The target is a pyridoxamine 5'-phosphate oxidase family protein from a Betaproteobacteria bacterium. Its binding site spans helices, strands and loops, combining an arginine-rich patch with hydrophobic surfaces bordered by charged residues.

Target sequence: MLIDPATERFVQRLLDRHRVMALATVRSDGFPQATMVAFAHDGLTLFVAVDSDSQKARNIRRNGKVSVAIGRDQRDWNKITGLSMGGTARVLRKADEIAWAKSLLGKRFPQMKKLGEADDYEGWAFIEIVPLVVSVLDYRKGFGHAELFELWPKPRARR

Starting minibinder, 84 residues: DDDFDFDFDDDDDDDDDDDLIDELYNDEAVVNIIQLFRLYKHSKDPKEKKDALEQAQSFFDQLKKKYPAPQVNDLIIAIIGMFD

Predicted starting complex, target first:
């Protein structure tokens, strides 16, 4: 089903409450690589910064199909919430897109802003992840409650 | 729309942990650790690589004294992941 505005706001609030996510990418040999990454977001679009020579950056340049998972350990199983998203990733190349990603990441991680200012290392890759489907896990609605939402059309145009 | 309201999350019960997580990710040691892992990843000098890891470990130990271990471990894993 298509995502509704109330569910979209709930997803954005979950994204606000988490600093780190699991990101799965596809290697050239077809095996997945899953790593933990720090992220920022603009609406439901996600942004990460990684070393340009990293395996995940190489994977995304060849195959933009990705998945992410967001969740927190919770002792009270009636309060479990989480997200699983499938979507497309790309390594940003246009200067205005990179500047936007840096701005979002710097607001969320002020120490990374200092890193960019004091660091002449040109080997960062900035990745945009546009989700196409979102599975919303919310056990407050009942044990095991999960719903799948489609994000078509895409949540935000560039520019 | 009662089912989508974050106000059910009992903000008062776990706010201390959320505040500490914000402080952890804004700690000045974070940028130092990231720079040391970058140096470790890209240096060709074995001594420089060894010194970088030792300094990074010292910053990690400092963070473990200030913040809860699960959150520090999540941060360390995310920093390592930047370079995987």
């Amino acid at each position: 089903m298509l995502i509704d505005p109330a569910t979209e706001r709930f997803v954005q609030r979950l994204l606000d409450r988490h600093r780190v996510m699991a990101l799965a990418t596809v290697r050239s040999d077809g095996f997945p690589q899953a790593t933990m990454v720090a992220f920022a977001h603009d609406g439901l679009t996600l942004f990460v910064a990684v070393d340009s020579d990293s395996q995940k950056a190489r994977n995304i340049r060849r195959n933009g199909k990705v998945s992410v998972a967001i969740g927190r350990d919770q002792r009270d199983w009636n309060k479990i919430t989480g997200l699983s998203m499938g979507g497309t990733a790309r390594v940003l190349r246009k200067a205005d897109e990179i500047a936007w990603a840096k701005s979002l990441l710097g607001k969320r991680f002020p120490q990374m802003k200092k890193l960019g200012e004091a660091d002449d290392y040109e080997g960062w890759a900035f990745i945009e992840i546009v989700p196409l489907v979102v599975s919303v896990l919310d056990y407050r609605k009942g044990f095991g409650h999960a719903e799948l939402f489609e994000l078509w059309p895409k949540p935000r145009a560039r520019r | 729309d009662d089912d989508f309201d974050f106000d059910f999350d009992d903000d008062d019960d776990d706010d201390d942990d959320d505040d500490l997580i914000d402080e952890l990710y804004n700690d000045e040691a974070v940028v130092n650790i990231i720079q040391l892992f970058r140096l470790y990843k890209h240096s060709k000098d074995p001594k420089e690589k060894k010194d970088a890891l030792e300094q990074a470990q010292s910053f990690f130990d400092q963070l473990k004294k200030k913040y809860p271990a699960p959150q520090v471990n999540d941060l360390i894993i995310a920093i390592i992941g930047m370079f995987d």

Nothing here has been measured: the structures and all effects on binding are computed predictions. Each step makes replacements in the binder and is compared with the baseline, the best design so far.

## Step 1: Helix 2 and the tail

What does H42->L/D84->S do? The ranking stays about the same. Leucine loses histidine's hydrogen bond to target D51 and its packing against D53. Terminal S84 keeps backbone bonds to target Q55 and K56, though not Q33. New contacts elsewhere may compensate.

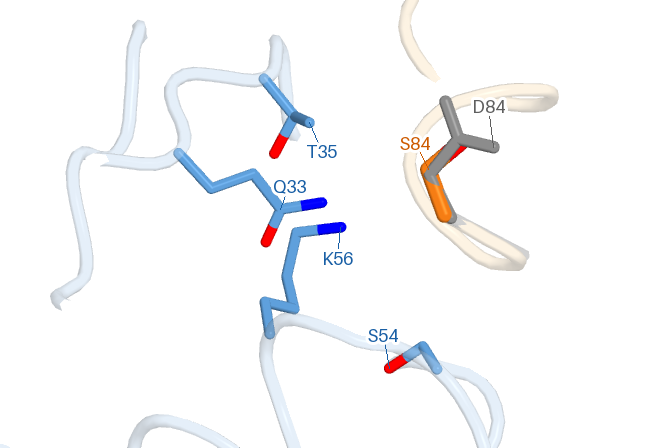
D84->S, with the old side chain gray, the new one orange, and target Q33, T35, S54 and K56 blue. These views use one predicted model apiece and draw its polar contacts as dashes; the description keeps to bonds found in a majority of the models.

## Step 2: A longer acid

Does D13->E matter? It is predicted to make little difference. Neither acid holds a steady target contact from helix 1. Elsewhere, binder I21 gains packing against target R19, while binder E28 loses its salt bridge to target K114.

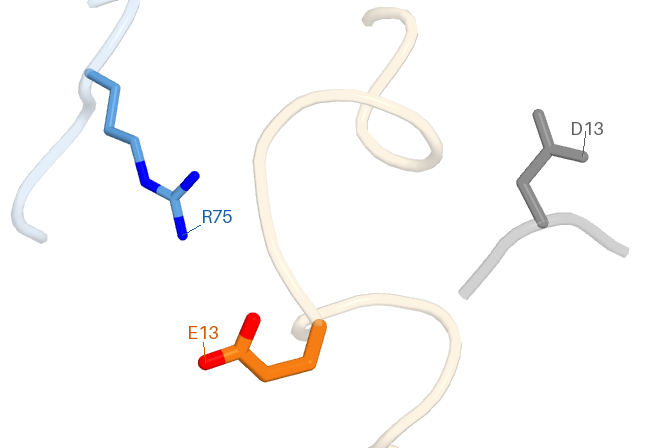
D13->E near target R75, with the old binder overlaid on the new pose.

## Step 3: A loop charge

What about E28->T, between helices 1 and 2? The design ranks level with the baseline. The salt bridge to target K114 gives way to glancing contact with Q111 and K114, suggesting that this charge pair is dispensable.

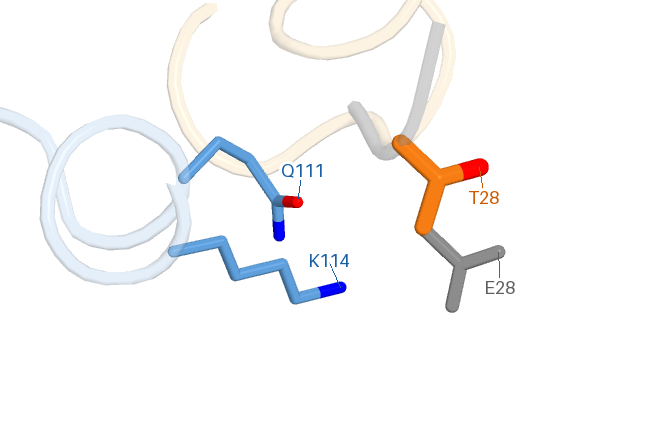
E28->T beside target Q111 and K114.

## Step 4: A ring in helix 2

How does I34->Y fare? It ranks worse. Isoleucine nestles against target L115 and W124, whereas the tyrosine variant cannot be placed reliably. A larger, polar-tipped ring may fit this hydrophobic spot poorly, but that is only an inference.

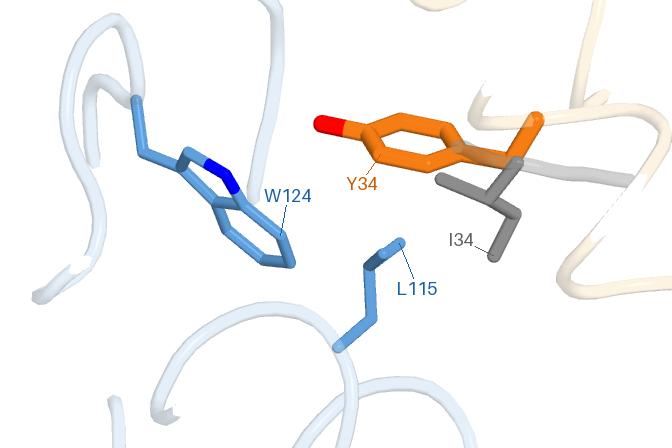
I34->Y with target L115 and W124.

## Step 5: Two packing positions

What follows from Y25->F/A78->M? Predicted binding is essentially unchanged. In helix 1, F25 keeps target F109 but lets go of R19. In helix 4, alanine rests against target V20 and V37, while methionine only grazes V20, M36 and A38, so its length apparently adds little.

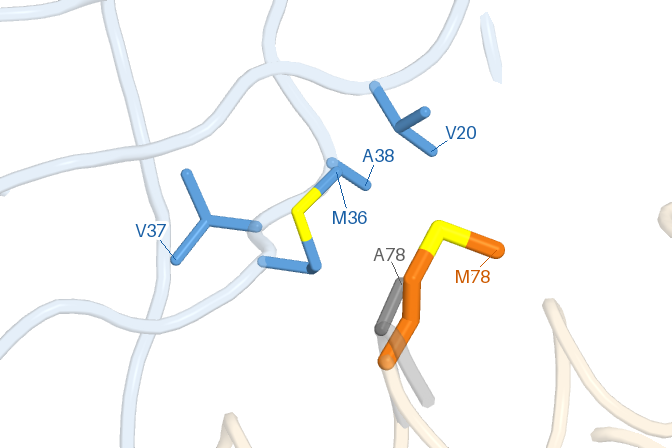
A78->M among target V20, M36, V37 and A38.

## Step 6: Helices 1 and 2

And Y25->F/V31->L? This pair ranks better and becomes the baseline. F25 retains both of tyrosine's partners, target R19 and F109, so the hydroxyl seems unnecessary. Position 31 trades target L115 for Q111 and K114, whose side-chain carbons can accommodate leucine. Binder F8 also reaches target R13, although other contacts with K114 and L115 disappear. Neither replacement is tested alone, so the credit is shared.

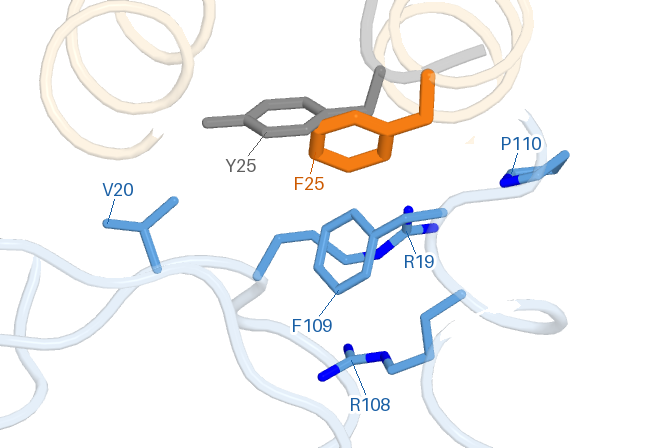
Y25->F with target R19, F109 and their neighbours.

## Step 7: Within helix 1

Can D13->E/L24->V shift the ranking? The pair is expected to help, and both replacements carry forward. Neither position steadily touches the target before or after, so direct contacts do not explain the gain. Binder D18 adds a salt bridge to target R72, perhaps through a subtle repositioning. D13->E alone is neutral in step 2, hinting at V24 or the combination, though the baseline differs.

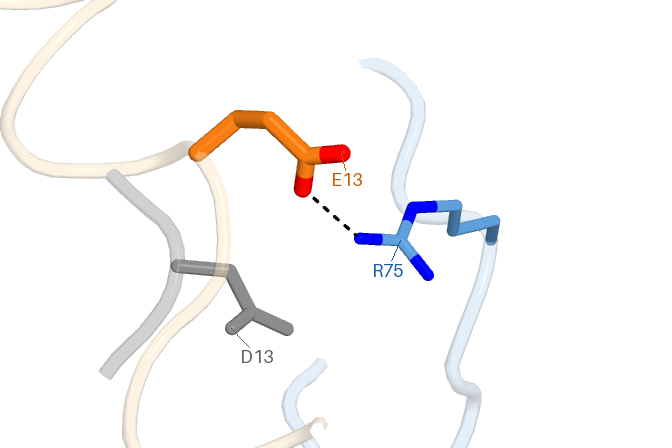
D13->E and target R75, with the earlier binder superimposed on the new pose.

## Step 8: Across three helices

What happens with D14->Q/I34->F/M82->L/F83->Y? The design ranks far worse. F34 leaves target W124 for M112 and L115, and Y83 loses phenylalanine's packing against target D51 and W124. L82 keeps methionine's contacts and adds target A49 and V50, while position 14 remains peripheral. Poorer packing around W124 is a plausible cause, but no single replacement can be blamed.

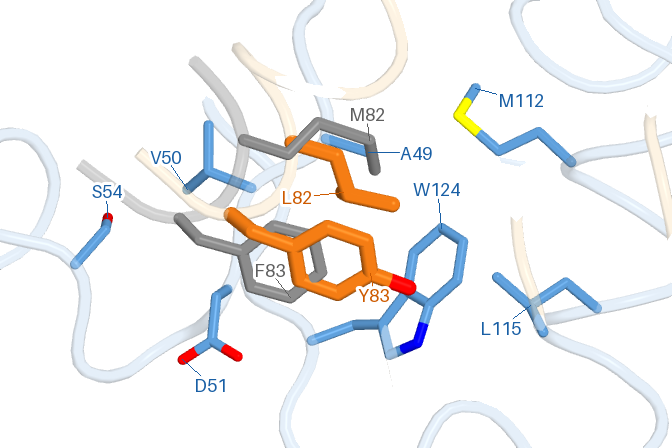
M82->L/F83->Y with target residues including A49, V50, D51 and W124.

## Step 9: Leucine among arginines

What would you expect from D18->L? It is predicted to bind more tightly, and it sets a new baseline. Aspartate in helix 1 forms salt bridges with target R17 and R72; leucine instead lies against R17 and R19. Arginine offers a hydrocarbon stem as well as a charge, and covering those stems may be worth more than salt bridges that compete with water.

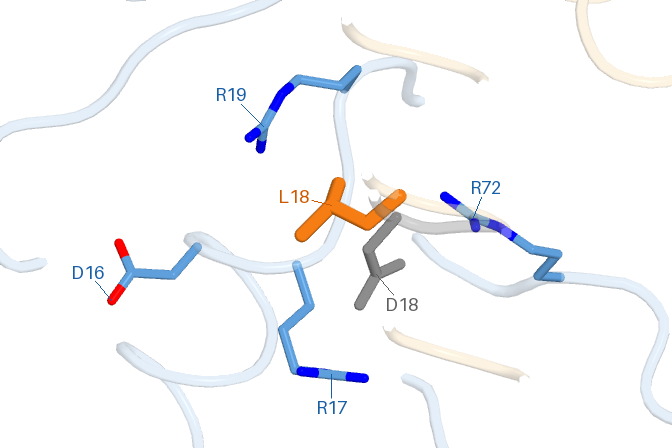
D18->L among target D16, R17, R19 and R72.

## Step 10: Early in helix 1

Does D12->I behave similarly? It leaves the ranking roughly where it is. Isoleucine reaches target R17, where aspartate has no lasting partner. Binder L18 already covers that arginine, so further packing may add little.

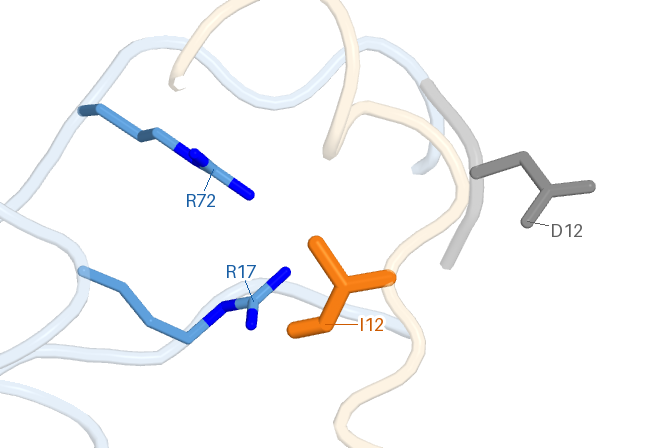
D12->I near target R17 and R72, with the old binder laid over the new pose.

## Step 11: Three acids and an amide

How about D11->S/D12->I/Q35->L/D84->T? Together they rank better, and all four join the baseline. Loop residue S11 and helix 2 residue L35 only brush the target, like their predecessors, and I12 has no steady contact here. T84 keeps one backbone hydrogen bond to target K56 but loses those to Q33 and Q55. These contacts do not account for the improvement.

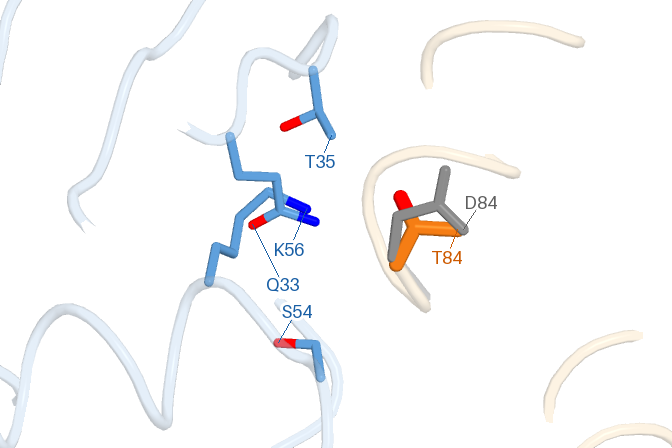
D84->T beside target Q33, T35, S54 and K56.

## Step 12: The leading loop and helix 1

Where does F6->V/D17->Q/L18->W/I21->Q land? It is predicted to bind more weakly. V6 loses phenylalanine's packing against target F10 and R140, and binder Q17 makes no steady contact. W18 keeps target R17 but not R19, while Q21 exchanges packing on target R19 for a hydrogen bond to R72. The combined loss of nonpolar contact may be responsible.

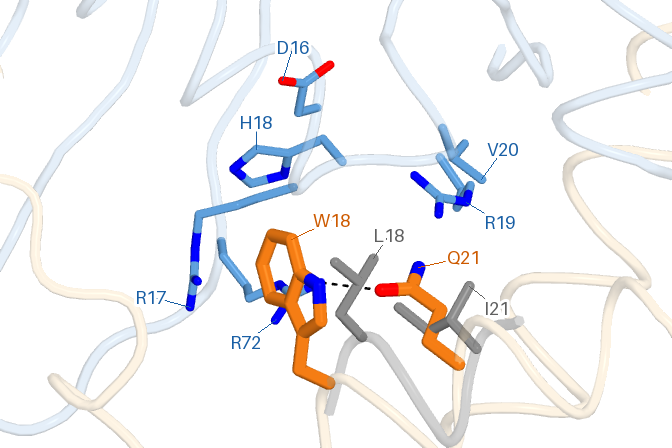
L18->W/I21->Q with target R17, R19, R72 and nearby residues.

## Step 13: Smaller side chains

What is the effect of F8->I/D22->G? The pair is expected to hurt. Loop residue F8 lies against target F10, R13, L14 and R17, and isoleucine holds none of them. G22 loses the salt bridge to target R19 and may also loosen helix 1. Either replacement could explain the decline.

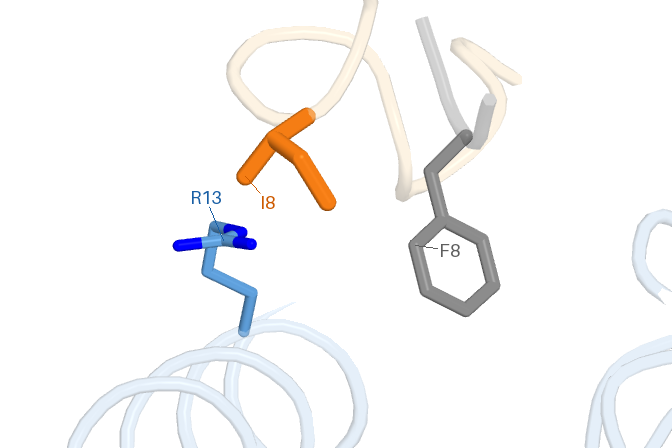
F8->I near target R13, with the old binder overlaid on the new pose.

## Step 14: The end of helix 1

How does the design take N26->V/E28->H? It ranks far worse. Valine preserves packing against target P110 but loses asparagine's backbone hydrogen bond with target Q111. Position 28 merely skims Q111 either way and tolerates threonine in step 3. That points toward the loss of N26, without clearing histidine.

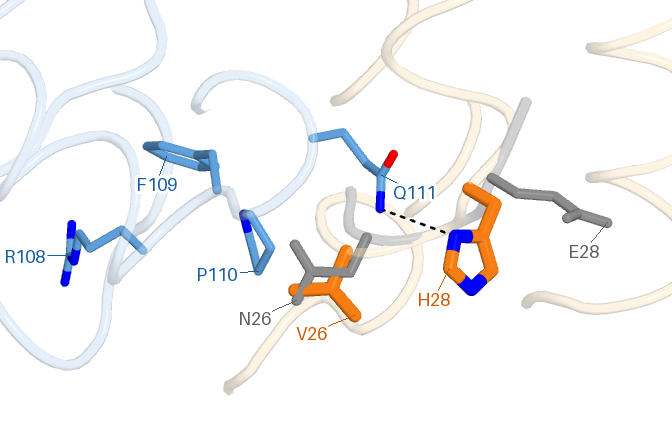
N26->V/E28->H alongside target R108, F109, P110 and Q111.

## Step 15: An acid and an isomer

Does D15->S/L18->I alter predicted binding? Hardly, and the baseline stands. S15 gives up a salt bridge to target R17, while I18 meets target R17 and R19 as leucine does. Either aliphatic side chain seems acceptable, and the bridge appears optional.

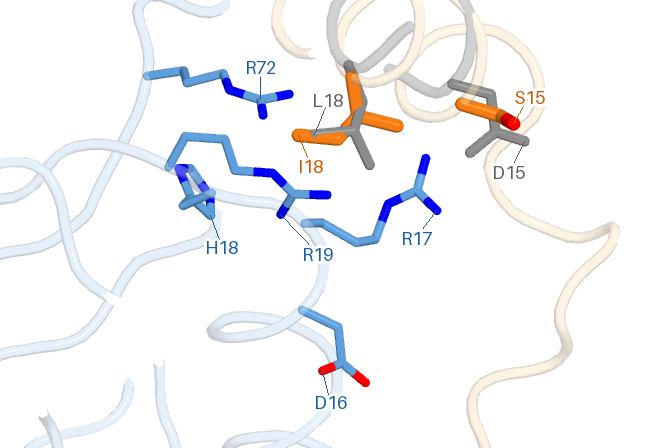
D15->S/L18->I facing target D16, R17, H18, R19 and R72.

## Step 16: Both ends of the binder

What comes of F8->Y/L18->F/I77->A/A78->K? Binding is predicted to be far weaker, and the pose shifts. Y8 retains only target F10 and R13, and F18 moves from target R17 and R19 to R72. A77 loses target M36, while K78 brings a charge near the target's hydrophobic V20 and M36. Binder N26, V30 and L31 lose packing too, so the damage may have several sources.

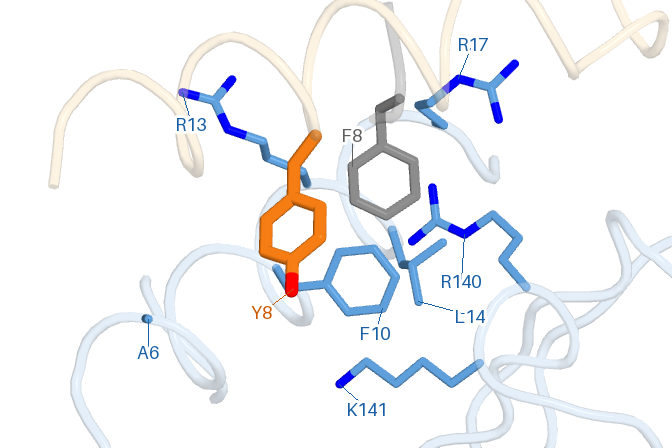
F8->Y with target residues including F10, R13, L14 and R17.

## What the predictions favor

The best design comes from step 11. It carries D11->S/D12->I/D13->E/D18->L/L24->V/Y25->F/V31->L/Q35->L/D84->T, ranks far better than the start, and has a confidently predicted interface.

Final sequence: DDDFDFDFDDSIEDDDDLDLIDEVFNDEAVLNIILLFRLYKHSKDPKEKKDALEQAQSFFDQLKKKYPAPQVNDLIIAIIGMFT

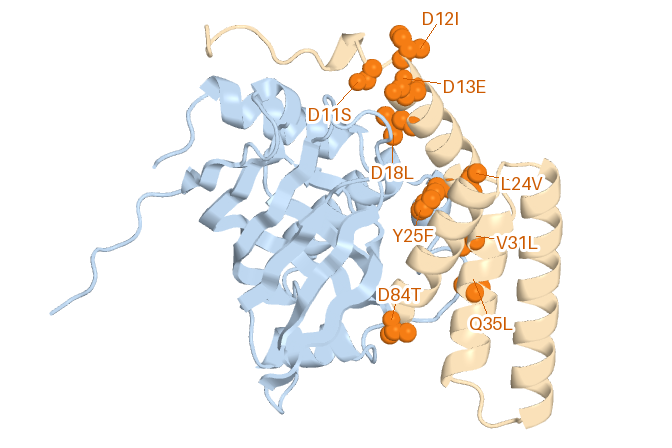
The final complex, with the target pale blue, the binder pale orange, and side chains that differ from the start as orange spheres.

Around the target's arginines, the predictions favor nonpolar packing alongside selected acids. Binder F6 and F8 place rings against target F10 and its neighbours, while binder D22 pairs with target R19. The clearest single lesson is binder position 18, where leucine outranks aspartate despite the surrounding positive charge.

Further along, the favored binder sets F25 against target F109, the amide of N26 at target P110 and Q111, and aliphatic L31 against target K114. Hydrophobic I34, M82 and F83 gather around target W124, and I77 covers target M36. Binder R38 and H42 supply polar partners for target D119 and D51, and the tail makes backbone hydrogen bonds with target K56.

The predictions discourage rings at binder positions 18 and 34, smaller side chains at 6, 8 and 77, glycine at 22, valine at 26, lysine at 78 and tyrosine at 83. Apart from I34->Y, these warnings come from combined replacements and remain tentative. Overall, the favored designs preserve well-fitted hydrophobic packing and the hydrogen bond at N26, while several salt bridges appear expendable.